Side-chain changes in a minibinder against a leucine-binding domain protein

The target was a leucine-binding protein domain-containing protein from Pseudomonadota, possibly a single domain of it. Its site spanned helices and loops, mixing acidic side chains with nonpolar surfaces. None of these binders was made or assayed, so every structure and outcome here is a prediction.

Target sequence: MKHLSLLRTMFLSLAVPFAAAIPAAGAEMRIGVAAPLTGPFALLGQQLTDGAHLATTTAPTGEATTPIIIDDKCSAEGGAEAAETFIKAGVRIVTGFLCTEALEAALPLLGEKNIPVVTPAIREAGLIERRAKEPLPVFRLLLPRDREAVAAGDILANLWHDKAFAIIDDGTIRGRELAHAVRTQIEEKGLKPVLTETYRPGLDNQGALVALLRRAGATEVFIGGERDDAAAIAAAAAQLNYPLTIVGDEALRAAPGAVDLAPDTLMIAAPEAETLPAAAPAVAALRAAERPAEGYAVPGYAMLQIAIQAATAAETEKQPVLATLRTKTFDTALGTIRFDESGYRSDNPYRLFRYDGSQFVPAAE

Starting minibinder, 79 residues: MTEEVKELVKKGEKALKEMKKGIRPPKKVLEEYQKVLKRYKKEYGEDSKEYKEAKEEFDKLYKEVKEETAPYREFFLGY

Predicted structure:
């Protein structure tokens, strides 16, 4: 009788159903966020972390976790310190980084631990990444300029197959590299500009440039240059009664100068993230929290959605988070995202926009 | 200078102070001001006192924004 009572009591005390119900799932989903939260970029870092925080409030129950947010100081030292902190905290995936120097310092440390990074802001592999013996585990939501140029080449080849066009640049590194990349892509599609020219930027009167375009017979021009230059060229063309269509990149979306762009000026750019249909829940969450839905806020929301989905899938399927980033699709405020073999989003978001006299609106390609 | 331009100058000065705390162009303020310049050019004419005074103050603001943000252009592409 006493022996049976002890055995029944032991079996009843071994009923551990309470502990198994709520577990380990939260601990397995530790997510890091690195951003510049001090110094000249702190406002941008705040946008990124606002978006990331709000993505946790809309995540499915049991998948949400508070991210570990570290100031990377937009520096190599800050990036390395952030990586060390994430490793010690058991972070499974890191998101963020606005500054190449911070990411480049963090990547070797995180890579040794197979901790992947999703960055919304850094287009290009830096020196450390390019020199690595094996690919470092970085995934990018922002495309490199070569992919921008591919989209521009496709769009312009369709628009300009029966037109005489020019390609011009402002003589800056950015403007020359853009114009050269676009020219390369157009020429690979069998088209050739009637003029290529480095123009002098910042002139109030671009009449000499318009006269050069007219002598070459160019009715279309791609500009590797700033919004104000496009505005000045359009004003000069109008003064000379010369029909000219100007196409540029997202530099044409910049803050305007005193002279406006001509109506029907074209821009090849990615849509602003807050305007995407998939961004509507993120925008609503930001506005309810009285935060601006601009800059890095929606990209920050999306990068954390990816991290939550990737970590959840990795746990459910019992595979590394790195493997889920390479093989899965993610539903995000930026749309459905899949990463290619180079770690870039596989879709190309660059589209044609037209200036209606007040704003850029989607245009038919 | 019109009262409308005086208000835009005040908004611009406030935006410059905020920009100096964290590098970011005050794009919305510049867009608002440019819309006013377009209206003044149409309503008063390019050679008018009203347009010239408004443009002079705009050009000062714009120059300072461009100088302060130029080293950080990559962060503000399309901004």
């Amino acid at each position: 009788m006493k022996h049976l009572s002890l055995l029944r009591t032991m079996f009843l005390s071994l009923a551990v159903p309470f502990a198994a119900a709520i577990p380990a799932a939260g601990a397995e989903m530790r997510i890091g966020v690195a951003a510049p939260l001090t110094g000249p970029f702190a406002l941008l870092g705040q946008q990124l972390t606002d978006g990331a925080h709000l993505a946790t409030t809309t995540a499915p129950t049991g998948e949400a976790t508070t991210p570990i947010i570290i100031d990377d100081k937009c520096s190599a030292e800050g990036g390395a310190e952030a990586a060390e902190t994430f490793i010690k905290a058991g972070v499974r995936i890191v998101t963020g980084f606005l500054c190449t120097e911070a990411l480049e310092a963090a990547l070797p440390l995180l890579g040794e631990k197979n901790i992947p990074v999703v960055t919304p802001a850094i287009r290009e592999a830096g020196l450390i990444e390019r020199r690595a013996k094996e690919p470092l585990p970085v995934f990018r939501l922002l495309l490199p300029r070569d992919r921008e140029a591919v989209a521009a080449g496709d769009i312009l080849a369709n628009l300009w197959h029966d037109k005489a066009f020019a390609i011009i640049d402002d003589g800056t590194i950015r403007g020359r590299e853009l114009a050269h990349a676009v020219r390369t892509q157009i020429e690979e599609k069998g088209l050739k500009p009637v003029l290529t020219e480095t123009y002098r930027p910042g002139l109030d009167n671009q009449g000499a440039l318009v006269a050069l375009l007219r002598r070459a017979g160019a009715t279309e021009v791609f500009i590797g240059g700033e919004r104000d230059d496009a505005a000045a060229i359009a004003a000069a063309a109008a003064q000379l009664n010369y029909p000219l269509t100007i196409v540029g990149d997202e530099a044409l979306r910049a803050a305007p100068g005193a002279v406006d762009l001509a109506p029907d000026t074209l821009m090849i750019a990615a849509p602003e993230a807050e305007t995407l249909p998939a961004a509507a829940p993120a925008v609503a969450a930001l506005r309810a929290a009285e935060r601006p839905a601009e800059g890095y806020a929606v990209p920050g929301y999306a990068m954390l959605q990816i991290a939550i989905q990737a970590a959840t899938a990795a746990e459910t399927e019992k595979q590394p988070v790195l493997a889920t980033l390479r093989t899965k699709t993610f539903d995000t405020a930026l749309g459905t995202i899949r990463f290619d073999e180079s770690g870039y989003r596989s879709d190309n978001p660059y589209r044609l926009f037209r200036y209606d006299g007040s704003q850029f609106v989607p245009a038919a390609e | 200078m019109t009262e409308e331009v005086k208000e835009l100058v005040k908004k611009g000065e406030k935006a410059l102070k905020e920009m100096k705390k964290g590098i970011r162009p005050p794009k919305k303020v510049l867009e608002e001001y440019q819309k006013v310049l377009k209206r003044y050019k149409k309503e008063y004419g390019e050679d008018s006192k009203e347009y010239k005074e408004a443009k002079e103050e705009f050009d000062k603001l714009y120059k300072e924004v461009k100088e302060e943000t130029a080293p950080y252009r990559e962060f503000f592409l399309g901004y």

Each mutant was built on and compared with the best design so far, called the template.

The first mutant was Q34H. Gln34, on binder helix 2, lay against the target's Pro256 and Asp260, hydrogen bonding to Asp260 and the Gly257 backbone. Predicted binding was about the same, and the template stayed. Histidine kept everything but the bond to Asp260, suggesting that this bond was dispensable.

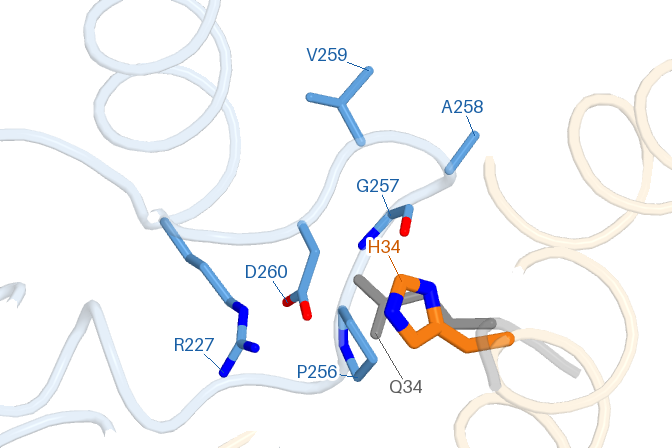
Q34H beside target Pro256, Gly257 and Asp260, with the old side chain gray, the new one orange and target residues blue. Only one of the repeated predictions is pictured each time, with dashes for its possible hydrogen bonds; the discussion ignores those that don't recur across predictions.

L37P changed a helix 2 leucine that rested on the target's Ala258. This mutant was predicted to bind far more weakly. Proline hardly reached Ala258, and the binder shifted, picking up contacts with target Leu43 and Pro120. Proline lacks the backbone hydrogen a helix needs, so it probably distorted helix 2.

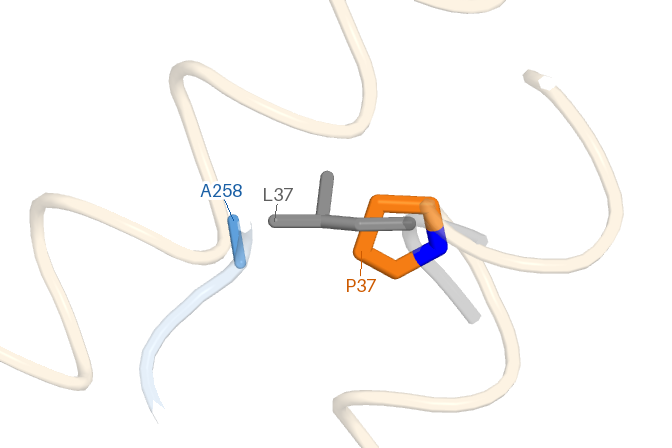
L37P next to target Ala258.

L37Y+D59M replaced the same leucine along with Asp59, a helix 3 residue that grazed target Ala258. By the score, it was far inferior. Tyrosine hydrogen bonded to the Ala258 backbone and methionine leaned on that residue, but the binder moved and its Lys28 lost a salt bridge to target Glu294. The larger pair may have crowded the loop, though neither change was isolated.

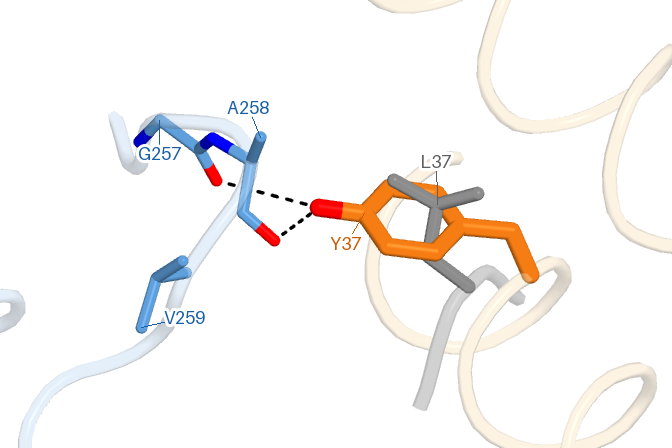
L37Y with target Gly257, Ala258 and Val259.

L37G removed the leucine side chain that met target Ala258. The model rated this mutant less likely to bind. Glycine made no lasting contact, and both the lost nonpolar surface and its poor fit in helices could explain the decline.

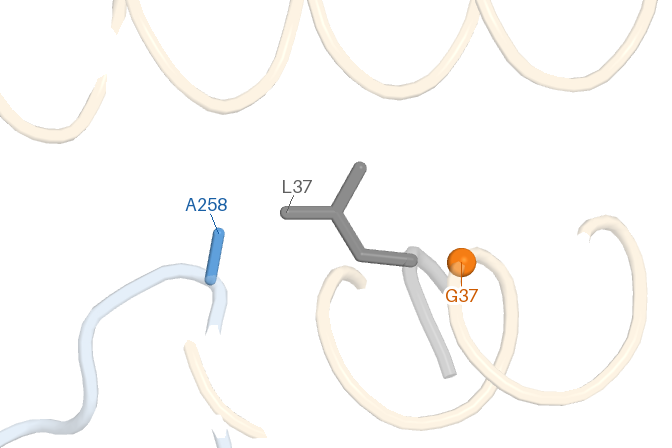
L37G opposite target Ala258.

K55Q+Y62R altered helix 3, where Lys55 touched target Ala258 and Tyr62 covered target Pro256 and Gly257 while hydrogen bonding to Asp228. The pair was predicted to bind more weakly. Gln55 lost touch with the target, while Arg62 formed a salt bridge to Asp228 and a hydrogen bond to the Pro256 backbone. Apparently these did not make up for losing the ring, the lysine contact, or both.

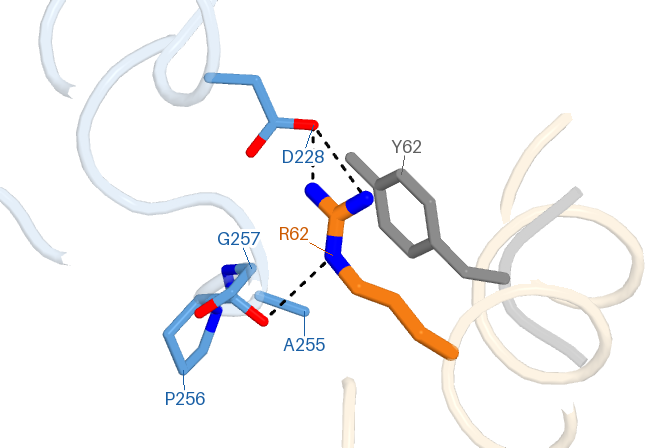
Y62R near target Asp228, Pro256 and Gly257.

Y62V+Y72E changed that tyrosine again, together with helix 3's Tyr72, which sat against target Phe41. The result was far less likely to bind, by the model. Valine lost the Asp228 bond and only brushed the loop, while Glu72 remained against Phe41. A short side chain at 62 and a charge beside a nonpolar ring were both plausible costs.

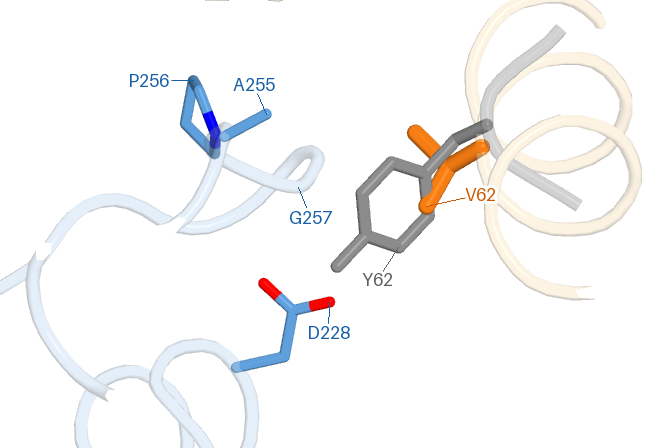
Y62V with target Asp228, Pro256 and Gly257.

In K27D+F75M, the old Lys27 on helix 2 touched target Ala255 and bonded to the Arg253 backbone, and Phe75 on helix 3 nestled among target Phe41, Leu44 and Leu98. The score ranked this mutant far inferior. Methionine kept those neighbors and added Cys99, but aspartate scarcely reached the target, and the binder shifted. Either the lost backbone bond or the missing aromatic ring could have been responsible.

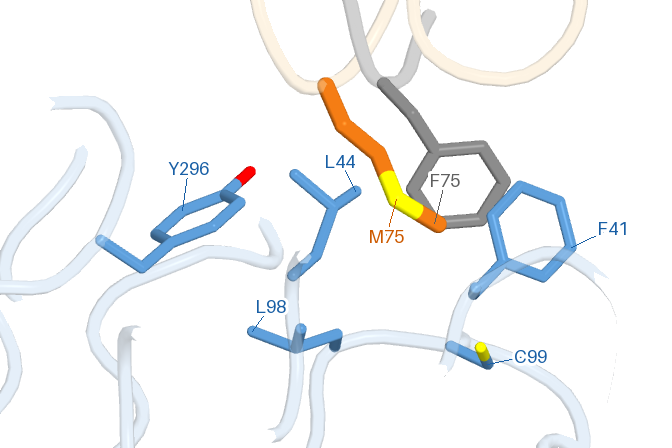
F75M among target Phe41, Leu44, Leu98 and Cys99.

L30F enlarged a helix 2 residue that only skimmed target Ala255 and Pro256. Predicted binding was far weaker. The ring made fuller contact with both, yet binder Lys28 and Lys55 lost their holds on target Glu294 and Ala258. Extra bulk here may have disturbed the fit elsewhere.

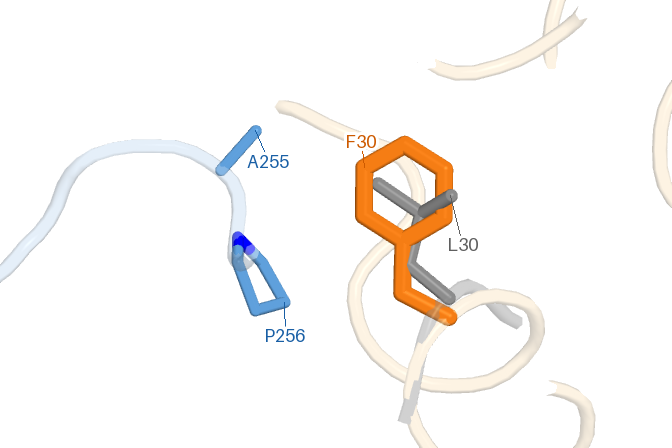
L30F by target Ala255 and Pro256, with the old binder laid onto the new pose.

E74L replaced a helix 3 glutamate with no stable target contact. The score was essentially unchanged. Leucine found no partner either, which probably explained the indifference.

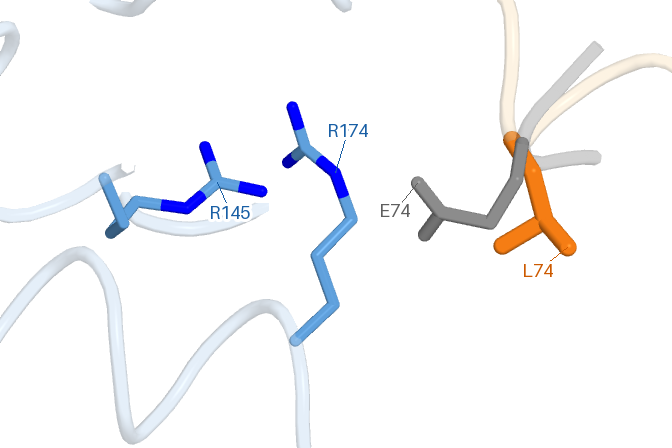
E74L with target Arg145 and Arg174.

G78S changed a binder loop glycine at the fringe of target Glu250, Arg253 and Ala254. By the model, it was about as likely to bind. Serine merely brushed Glu250, apparently adding little.

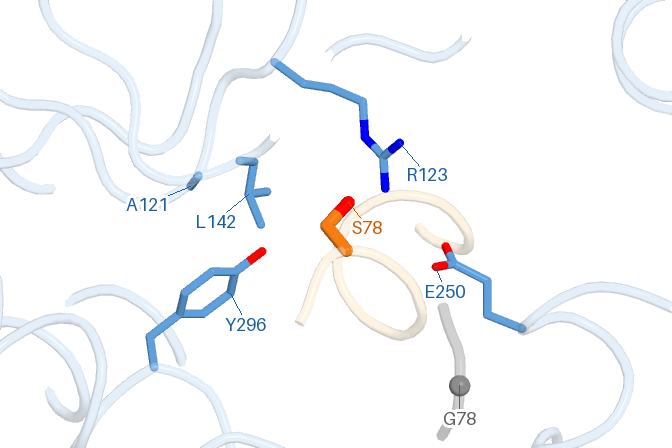
G78S near target Glu250 and Tyr296, with the old binder laid onto the new pose.

Q34R+F76Y replaced Gln34, with its bonds to target Gly257 and Asp260, and Phe76, a loop residue that grazed target Leu44. It was inferior by the score. Arginine made a salt bridge to Asp260 but gave up the Gly257 bond, Tyr76 held no contact, and the binder moved. The backbone bond may have mattered more than the charge pair, though the tyrosine could have contributed.

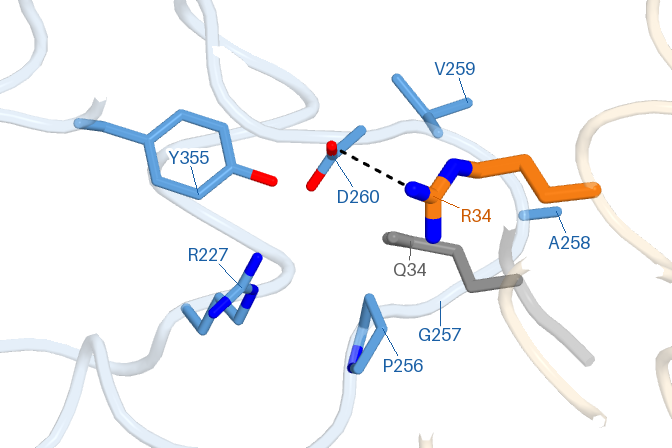
Q34R beside target Gly257, Ala258 and Asp260.

K38N+G78I changed the peripheral Gly78 and helix 2's Lys38, which paired with target Asp260 and bonded to the Gly357 backbone. Predicted binding hardly moved. Asparagine hydrogen bonded to Asp260, perhaps an adequate substitute for the salt bridge, while isoleucine only skimmed target Arg253.

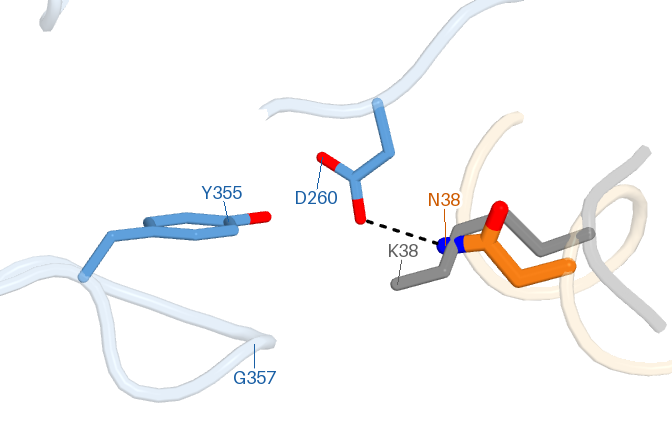
K38N with target Asp260 and Gly357.

E31R reversed the charge of a helix 2 residue lying against target Pro256. This mutant was predicted to bind more tightly and became the template. Arginine reached target Ser358 and bonded to its backbone. The binder shifted, its Ile23 meeting target Leu44 and making a backbone hydrogen bond to Glu294, and its Arg24 pairing with target Glu272. Binder Lys28 lost its salt bridge, and Gln34 its bond to target Asp260. The gain may have come from the new seating, helped by added positive charge near an acidic site.

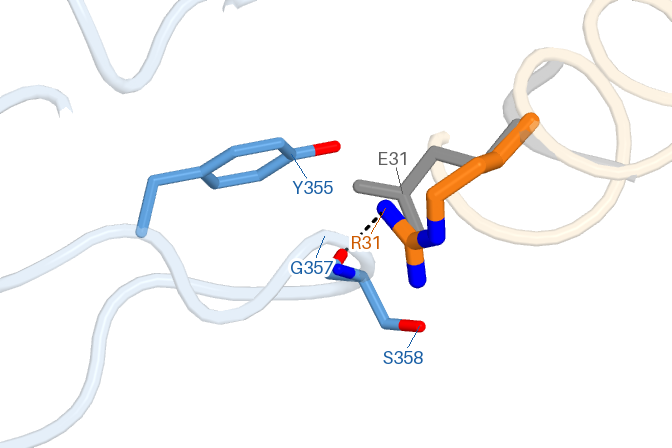
E31R near target Gly357 and Ser358, with the old binder laid onto the new pose.

K21I, made with Arg31 in place, changed a helix 1 lysine just within reach of target Leu43. It scored about level and was not kept. Isoleucine remained as marginal, and new contacts elsewhere, with target Gln47 and Asp228, brought no evident benefit.

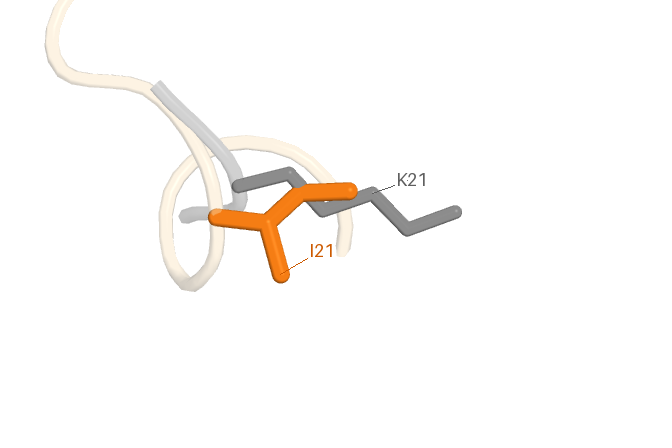
K21I, with no target residue close enough to draw.

Q34Y replaced a glutamine that now touched target Ala258 and Asp260 and still bonded to the Gly257 backbone. The model judged it far less likely to bind. Tyrosine bonded to the Ala258 backbone instead, and binder Lys27, Leu37 and Lys55 lost contacts along that loop. The ring probably pushed the surfaces apart.

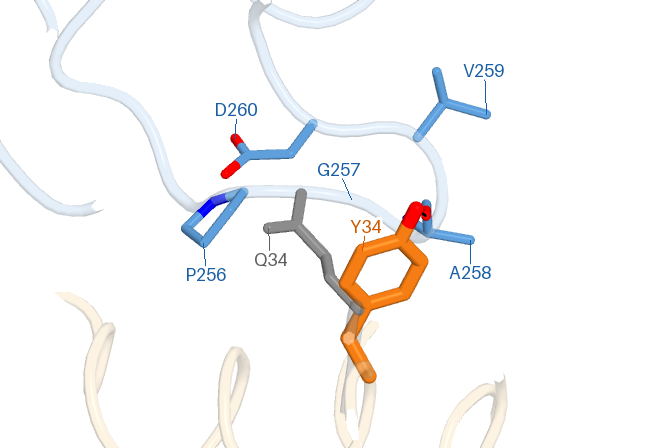
Q34Y along the target loop from Pro256 to Asp260.

K20N+G22S changed Lys20 on helix 1 and Gly22 in the following loop. Both grazed target Leu43, and the glycine also approached Glu294. The mutant was superior by the score and became the template. Ser22 met target Pro292 and hydrogen bonded to Glu294, while Asn20 stayed peripheral. Binder Gln34 and Lys38 regained their bonds to target Asp260, although Arg31 lost its close fit with target Ser358. Serine seemed the likelier contributor, but neither change was tried alone.

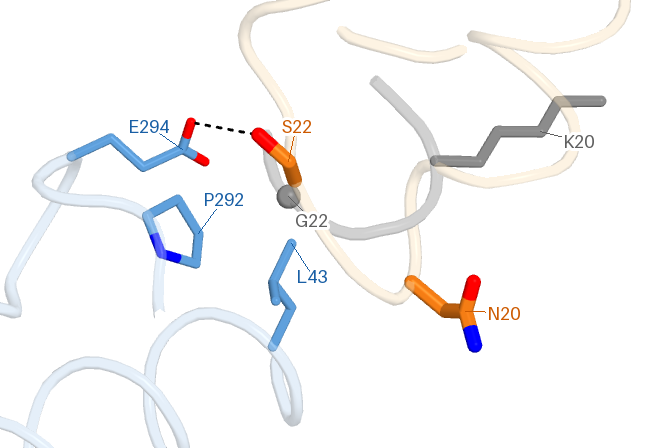
K20N+G22S with target Leu43, Pro292 and Glu294.

The best design therefore carried K20N+G22S+E31R. It was predicted to bind far more tightly than the start, with a confidently modelled interface.

Final sequence: MTEEVKELVKKGEKALKEMNKSIRPPKKVLREYQKVLKRYKKEYGEDSKEYKEAKEEFDKLYKEVKEETAPYREFFLGY

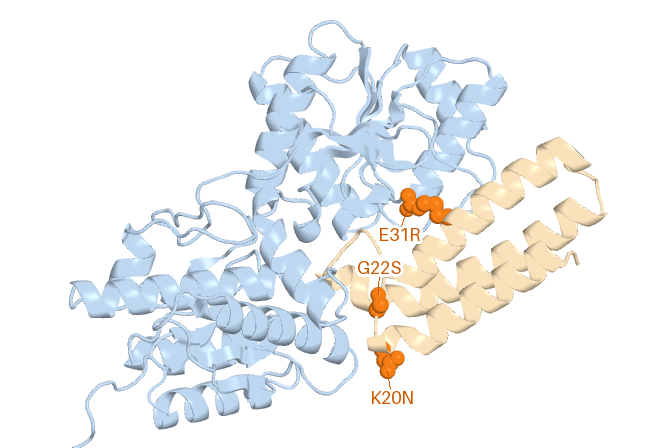
The final complex, with the target pale blue, the binder pale orange and side chains that differ from the start as orange spheres.

Overall, the predictions favored a close fit along the target loop from Ala255 to Asp260. On the binder, that meant leucines at 30 and 37, and glutamine or histidine at 34 to bond with the target's Gly257 backbone. Binder Lys27 and Tyr62 on that loop, and Tyr72 and Phe75 on the target's nonpolar patch around Phe41 and Leu44, also looked worth keeping, though they were changed only in pairs.

The model preferred arginine to glutamate at binder position 31, even though it ended up against target Pro256 and near the like-charged Arg227. It also favored a small hydrogen bond donor at 22, facing target Glu294, at least alongside Asn20. Binder positions 21, 38, 74 and 78 tolerated the changes tried. The predictions argued against proline or glycine at 37, large aromatic rings at 30 and 34 and possibly 37, and new salt bridges gained at the expense of an existing fit.